Student: A methionine sits in the middle of this helical site on a hemerythrin family protein from Comamonadaceae. How does a nanobody fit around it?

The target sequence: MNIEWKDSYLVGDGRIDSQHRHLFKLADLVVNAPDQNEFRLAAMQLYGYMRTHFADEEILMRTSNYPAYHEHQQLHNELLTRFNAISHSFAQGVWNKDEILAFMTTWLLEHIGQEDAKIAAYIRQQSP

The starting nanobody: QVQLQESGGGLVQAGGSLRLSCAKSGRSFIIYAAGWFRQAPGKEREFVAAIGKSYGITNYADSVKGRFTILRDKGMNTAYLQMNSLEPEDTAVYYCAALLYDEEEDEYKLFWGQGTQVTVSS

Structure prediction before any mutation:
């Protein structure tokens, strides 16, 4: 099973859209890792990239005065926490690619397709 | 083509120290994550330490915490494993691995080194 990028996920900000594409590539790499050693490196990079992406999004929300900034930041923290828990179980020898795929697919679709799109819509209204 | 080159292995007495280096050569890729793994005879390759590009993220196997330190060059082309208080159980072939982003192929790729022997005598 592959995690596929779709153009319907574009939010219209070049930096954020580029980061979303990278997140999909890293999620695909994690899901398709051939063993635990390669999974560990891919997952560590995905986590670091998620933190970078969320930090950049949070700067964008603050500089655009996005009203739901704190609620969105909380979603970021919840996603990071959930990913860490899955990665920790894996580090203890519990390898479940289906669980990892389900988590990555679910958060990518819900967060990018719904929550990040709200940021982009707000910014478009401010900058005709 | 990209190659990873380990160096710094060798023979050392218990309680001693070694510093392993993993250098990337070849095309200019960005190293996003690097790690050290080891394999003792008759055992599976096991994780030792890893370091990420952002936020200084590091992870260590429980067996080496407090004794080993993973570091990276600010130029992002070299990762190091400082190994202190070495024990005979640390004897293994040590491999580095790095996750690179290939801008031309628009893909992440993982590369392994060929390994360097570390032998700790009692």
């Amino acid at each position: 099973m592959n995690i596929e990028w779709k153009d319907s996920y574009l939010v219209g900000d070049g930096r954020i859209d580029s980061q979303h594409r990278h997140l999909f590539k890293l999620a695909d790499l994690v899901v398709n890792a051939p063993d635990q050693n390669e999974f560990r490196l891919a997952a560590m990079q995905l986590y670091g990239y998620m933190r970078t992406h969320f930090a950049d999004e949070e700067i964008l929300m603050r500089t655009s005065n996005y009203p739901a900034y704190h609620e969105h930041q909380q979603l970021h923290n919840e996603l990071l926490t959930r990913f860490n828990a899955i990665s920790h179980s894996f580090a203890q020898g519990v390898w479940n690619k289906d669980e990892i795929l389900a988590f990555m697919t679910t958060w990518l679709l819900e967060h990018i397709g719904q929550e990040d799109a709200k940021i982009a819509a707000y910014i478009r209204q401010q900058s005709p | 083509q990209v190659q990873l080159q380990e160096s710094g292995g060798g023979l050392v007495q218990a309680g001693g120290s070694l510093r392993l280096s993993c250098a990337k050569s070849g095309r200019s890729f960005i190293i996003y994550a690097a790690g050290w793994f080891r394999q003792a005879p008759g055992k599976e390759r096991e994780f030792v330490a890893a370091i990420g590009k952002s936020y200084g993220i590091t992870n260590y196997a429980d067996s080496v915490k407090g004794r080993f330190t993973i570091l990276r060059d600010k130029g992002m082309n070299t990762a190091y494993l400082q190994m202190n208080s070495l024990e005979p159980e640390d004897t293994a072939v040590y491999y580095c691995a790095a996750l690179l982003y290939d801008e031309e192929e628009d893909e992440y790729k993982l590369f392994w080194g060929q390994g360097t022997q570390v032998t700790v005598s009692s």

Tutor: With sequential numbering along each chain, that is the target's Met44, and it faces the binder's CDR2. All structures and binding outcomes here are computational estimates, and none has been measured. Each trial mutates the incumbent, the best nanobody so far.

Student: What happens with G35V in CDR1 and L99G in CDR3?

Tutor: Predicted affinity decreases sharply, and no reliable pose emerges. The binder's Leu99 rests against the target's Leu29 and Gln45, which glycine has no side chain to reach. Valine at 35 may also crowd the fold, so either could be responsible.

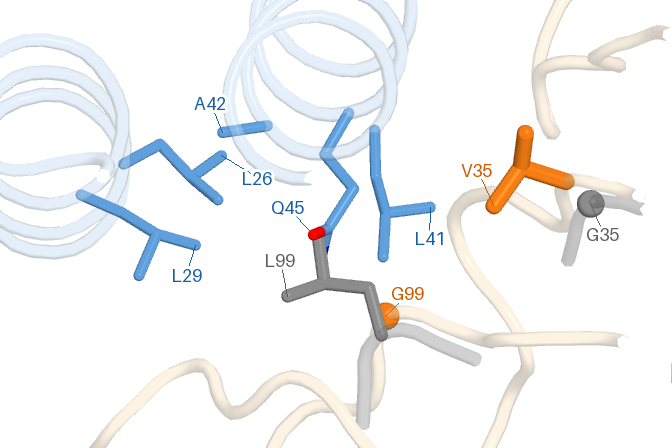
L99G and G35V near the target's Leu29, Leu41 and Gln45, with old side chains gray, new ones orange and target residues blue. The close-ups each come from a single predicted structure, whose polar contacts are dashed; the description keeps to bonds found in a majority of the models.

Student: And Y55Q in CDR2 with Y108T in CDR3?

Tutor: This is a far poorer predicted binder, again without a dependable pose. In the incumbent, Tyr55 lies against the target's Arg51 and Thr52, while Tyr108 hydrogen-bonds to its His22 and covers Lys25 and Leu26. Threonine is probably too short for that job, though both rings disappear together.

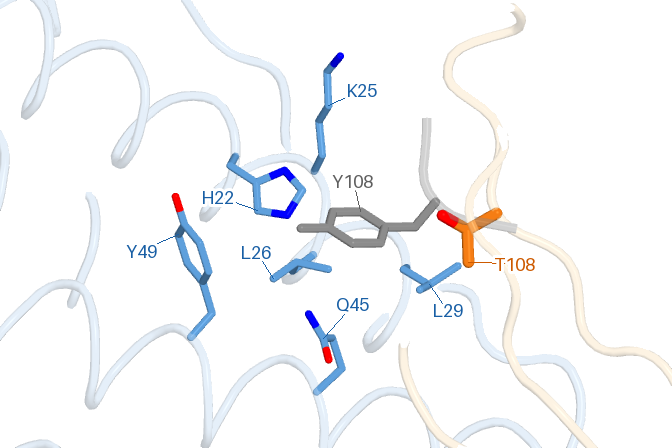
Y108T beside the target's His22, Lys25 and Leu26.

Student: What about Y55W, A98W, Y101H and Y108V?

Tutor: The modelled interaction gets much weaker, and its geometry is uncertain. The binder's Tyr101 and Tyr108, both touching the target's His22, are replaced, and bulky tryptophans arrive at 55 and at 98, which had no stable contact. No single cause can be picked out.

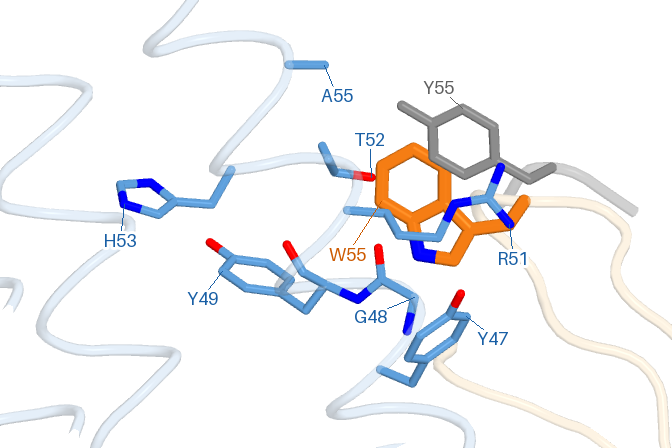
Y55W laid onto the earlier design's pose, near the target's Arg51 and Thr52.

Student: How do A33S in CDR1 and I57L in CDR2 fare?

Tutor: The pair is predicted to bind better and enters the incumbent. Alanine only grazed the target, whereas Ser33 hydrogen-bonds to the backbone of its Leu41. Leu57 keeps the target's Tyr47 but leaves Met44, and the binder's Tyr55 gains a hydrogen bond to Thr52. The added polar contacts may explain the gain.

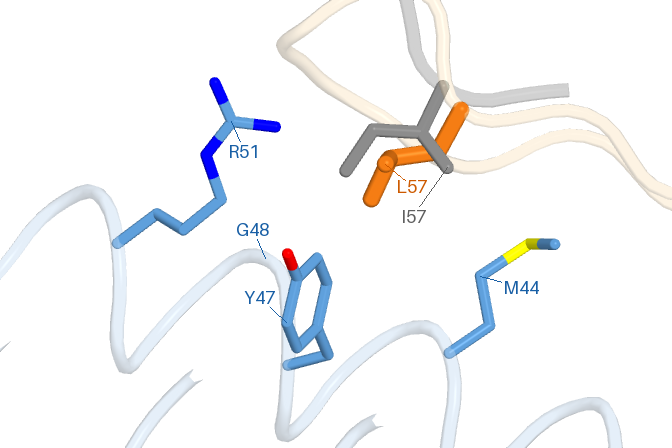
I57L near the target's Met44 and Tyr47.

Student: Suppose we take Y55G and Y108H.

Tutor: Predicted affinity drops steeply, with no trustworthy pose. Glycine cannot cover the target's Arg51 and Thr52, and histidine may not span His22 to Leu26 as tyrosine does. The binder's positions 55 and 108 have so far always changed together, so their effects remain entangled.

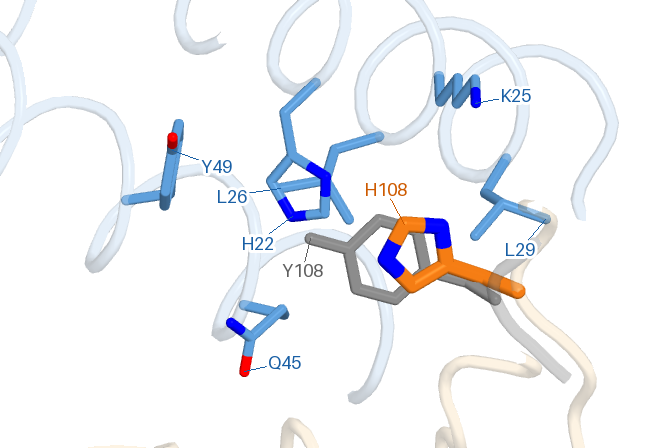
Y108H beside the target's His22, Lys25 and Leu26.

Student: What comes of S33H, I51V, G52M and D106Q?

Tutor: The variant is predicted to bind far worse. His33 hydrogen-bonds to the target's Leu41 and Gln45, Met52 reaches Met44, and Val51 has no lasting contact. However, neutral Gln106 loses the salt bridge to the target's Lys25, and the binder's Leu57, Tyr108 and Trp112 each lose some packing. Larger central side chains may be displacing the rest of the interface.

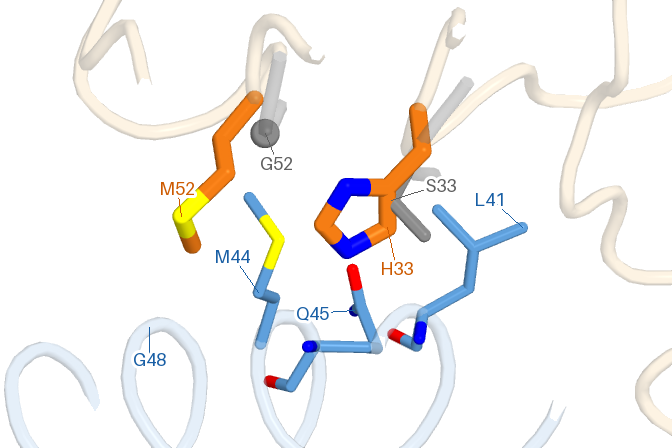
S33H and G52M near the target's Leu41, Met44 and Gln45.

Student: And A34V in CDR1 with L99V in CDR3?

Tutor: The modelled interaction gets stronger, so both are carried forward. Val99 keeps the target's Leu29 and Gln45 and adds Leu41, suggesting that a compact branched side chain suits this largely nonpolar patch. Val34, like alanine, only brushes Leu41. The binder's Ser33 shifts its hydrogen bonding to the target's Gln45, and framework Arg45 gains a backbone hydrogen bond to the target's Asn37.

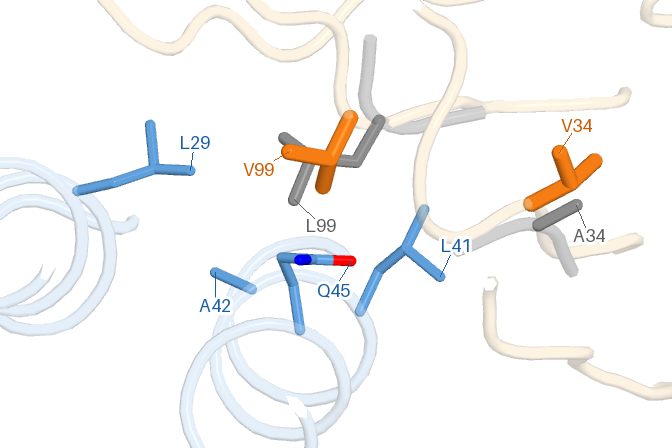
L99V and A34V near the target's Leu29, Leu41 and Gln45.

Student: What do Y55R and D106E do?

Tutor: Predicted affinity is essentially unchanged, and the incumbent stays. Arg55 gives up tyrosine's packing and hardly meets the target's like-charged Arg51. Glu106 retains the salt bridge to the target's Lys25 and adds a backbone hydrogen bond. Tyr55 thus looks replaceable, which points toward the binder's Tyr108 in the earlier paired losses.

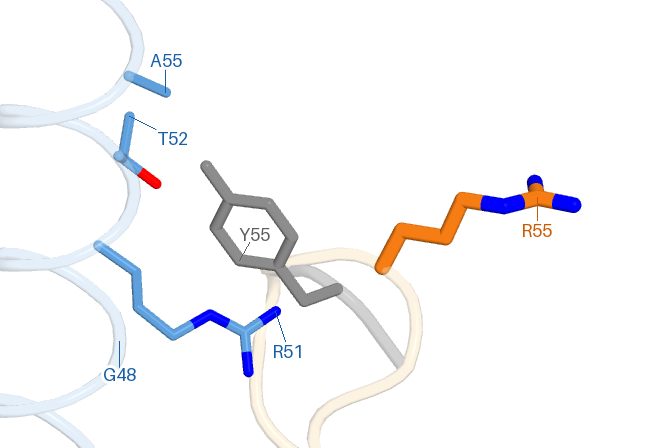
Y55R near the target's Arg51 and Thr52.

Student: How about V34K and L57M?

Tutor: The modelled interaction is about as strong as before. Lys34 remains marginal to the target's Leu41, and Met57 trades the target's Tyr47 for Met44, plausibly an even exchange of hydrophobic contacts.

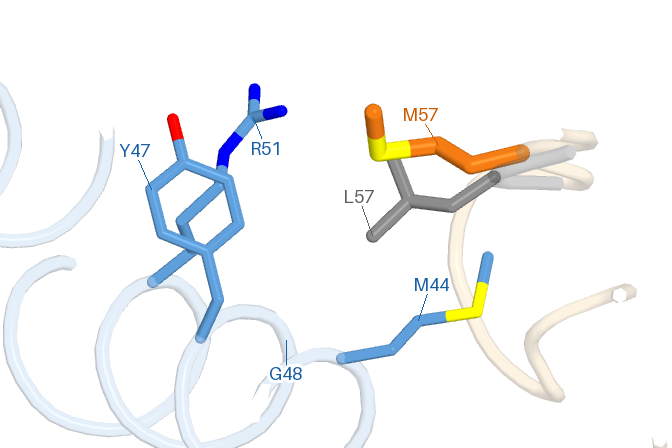
L57M near the target's Met44 and Tyr47.

Student: And D106E with E107D, both in CDR3?

Tutor: It is neither a better nor a poorer predicted binder. Glu106 has a backbone hydrogen bond to the target's Lys25 but no salt bridge here, and Asp107 only skims that lysine. The charge pair seems dispensable, perhaps because it is exposed to water.

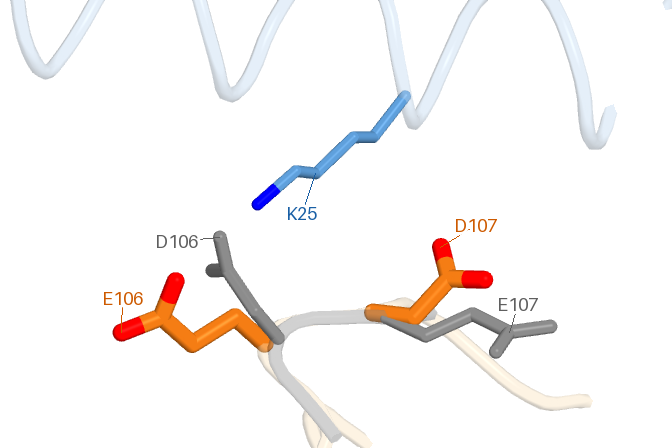
D106E and E107D beside the target's Lys25.

Student: What if D106E comes with A50W in CDR2?

Tutor: Predicted affinity holds level. Trp50 contacts the target's Met44, as alanine already did, and Glu106 again lacks the salt bridge. The binder's Phe47 gains contact with Met44, but its Val99 loses the target's Leu29. The extra bulk appears merely to redistribute contacts.

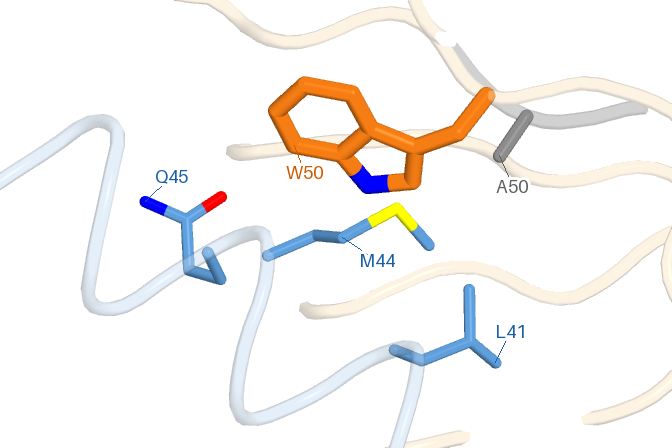
A50W near the target's Leu41, Met44 and Gln45.

Student: What of I51K, Y55H, A97G and D106F?

Tutor: This variant is predicted to bind about equally well. Lys51 and Gly97 stay peripheral, and His55 makes only slight contact with the target's Arg51. Phe106 lies along the target's Arg21, His22 and Lys25, while the binder's Glu107 takes over the salt bridge, possibly compensating for the lost aspartate.

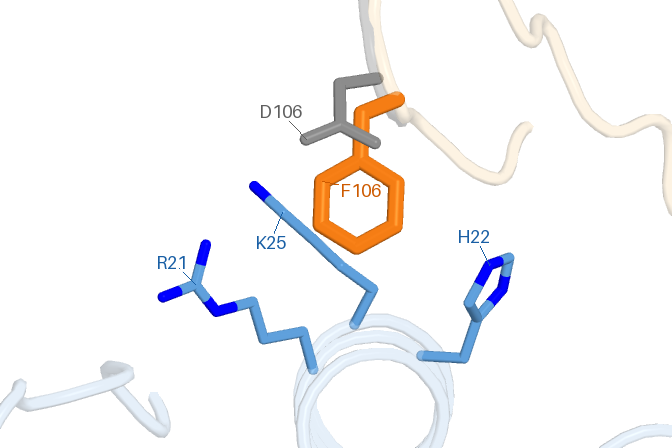
D106F beside the target's Arg21, His22 and Lys25.

Student: How do Y32Q, G52V, Y55I and D106E turn out?

Tutor: Predicted affinity increases, making this the incumbent. Gln32 keeps tyrosine's contact with the target's Gln45. Val52 packs against Met44, which glycine scarcely reached, and the binder's Asn59 joins it. Ile55 settles onto the target's Gly48 and Arg51, where glycine leaves the helix surface open. Glu106 holds Lys25 by a salt bridge and a backbone hydrogen bond. D106E brought no gain in other combinations, so tighter CDR2 packing is a reasonable explanation, though no mutation is isolated.

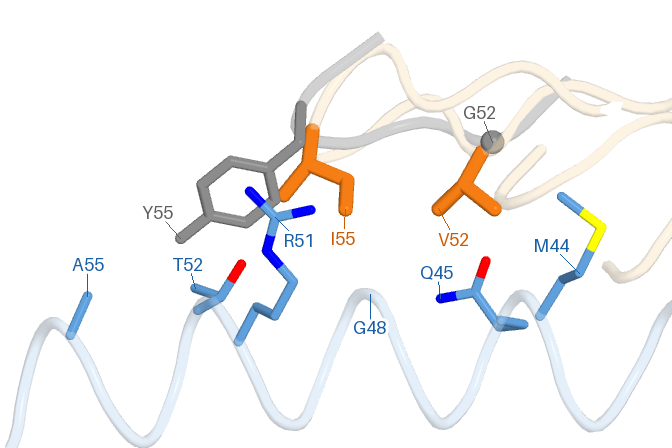
Y55I and G52V near the target's Met44, Gly48 and Arg51.

Student: And N59T in CDR2 with K109N in CDR3?

Tutor: The modelled interaction hardly changes. Thr59 touches the target's Met44 as asparagine does, and position 109 stays at the fringe of its Leu29. Neither is kept.

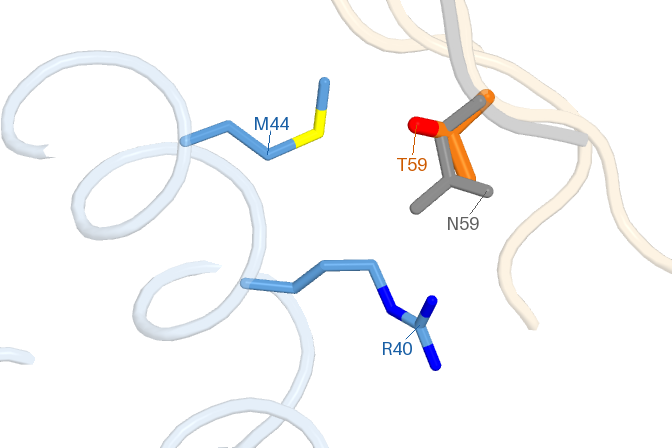
N59T near the target's Arg40 and Met44.

Student: What happens with S33Y in CDR1 and L110Y in CDR3?

Tutor: It is a poorer predicted binder. Tyr110 extends leucine's contacts with the target's Glu38 and Leu41 to Leu29, Pro34 and Ala42. But Tyr33 exchanges serine's hydrogen bond to the target's Gln45 for packing on Leu41 and Met44, and the binder's Ile55, Asn59 and Glu106 all lose contacts. As with His33, a ring here may disturb the fit, although neither was tried alone.

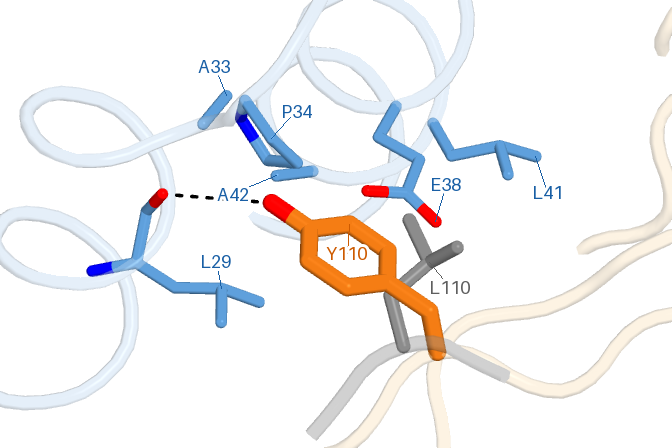
L110Y among the target's Leu29, Pro34, Glu38, Leu41 and Ala42.

Student: Which design is best overall?

Tutor: The incumbent carrying Y32Q, A33S, A34V, G52V, Y55I, I57L, L99V and D106E. It is predicted to bind far better than the start, with a confidently modelled interface.

Its sequence: QVQLQESGGGLVQAGGSLRLSCAKSGRSFIIQSVGWFRQAPGKEREFVAAIVKSIGLTNYADSVKGRFTILRDKGMNTAYLQMNSLEPEDTAVYYCAAVLYDEEEEEYKLFWGQGTQVTVSS

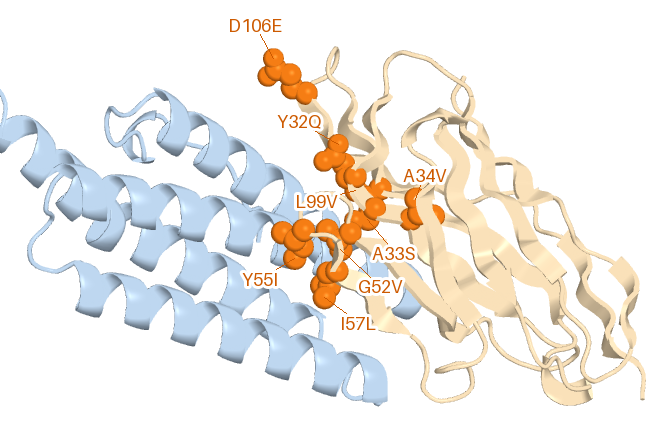
The whole final complex, with the target pale blue, the binder pale orange and side chains that differ from the start as orange spheres.

Student: So what does this target want from a binder?

Tutor: The predictions favor modest hydrophobic side chains along the central helix: the binder's Ala50, Val52 and Leu57 around the target's Met44, Ile55 over Gly48 and Arg51, and Val99 against Leu29 and Leu41. They also favor a small polar residue at binder position 33 facing the target's Gln45, and tyrosine at 108 spanning its His22, Lys25 and Leu26. The binder's Leu110 and Trp112 cover the target's Glu38, while position 106 tolerates several chemistries beside Lys25.

Judging from combined mutations, avoid replacing the binder's Tyr108, stripping 99 to glycine or putting a ring at 33. Added bulk can create contacts without improving predicted affinity.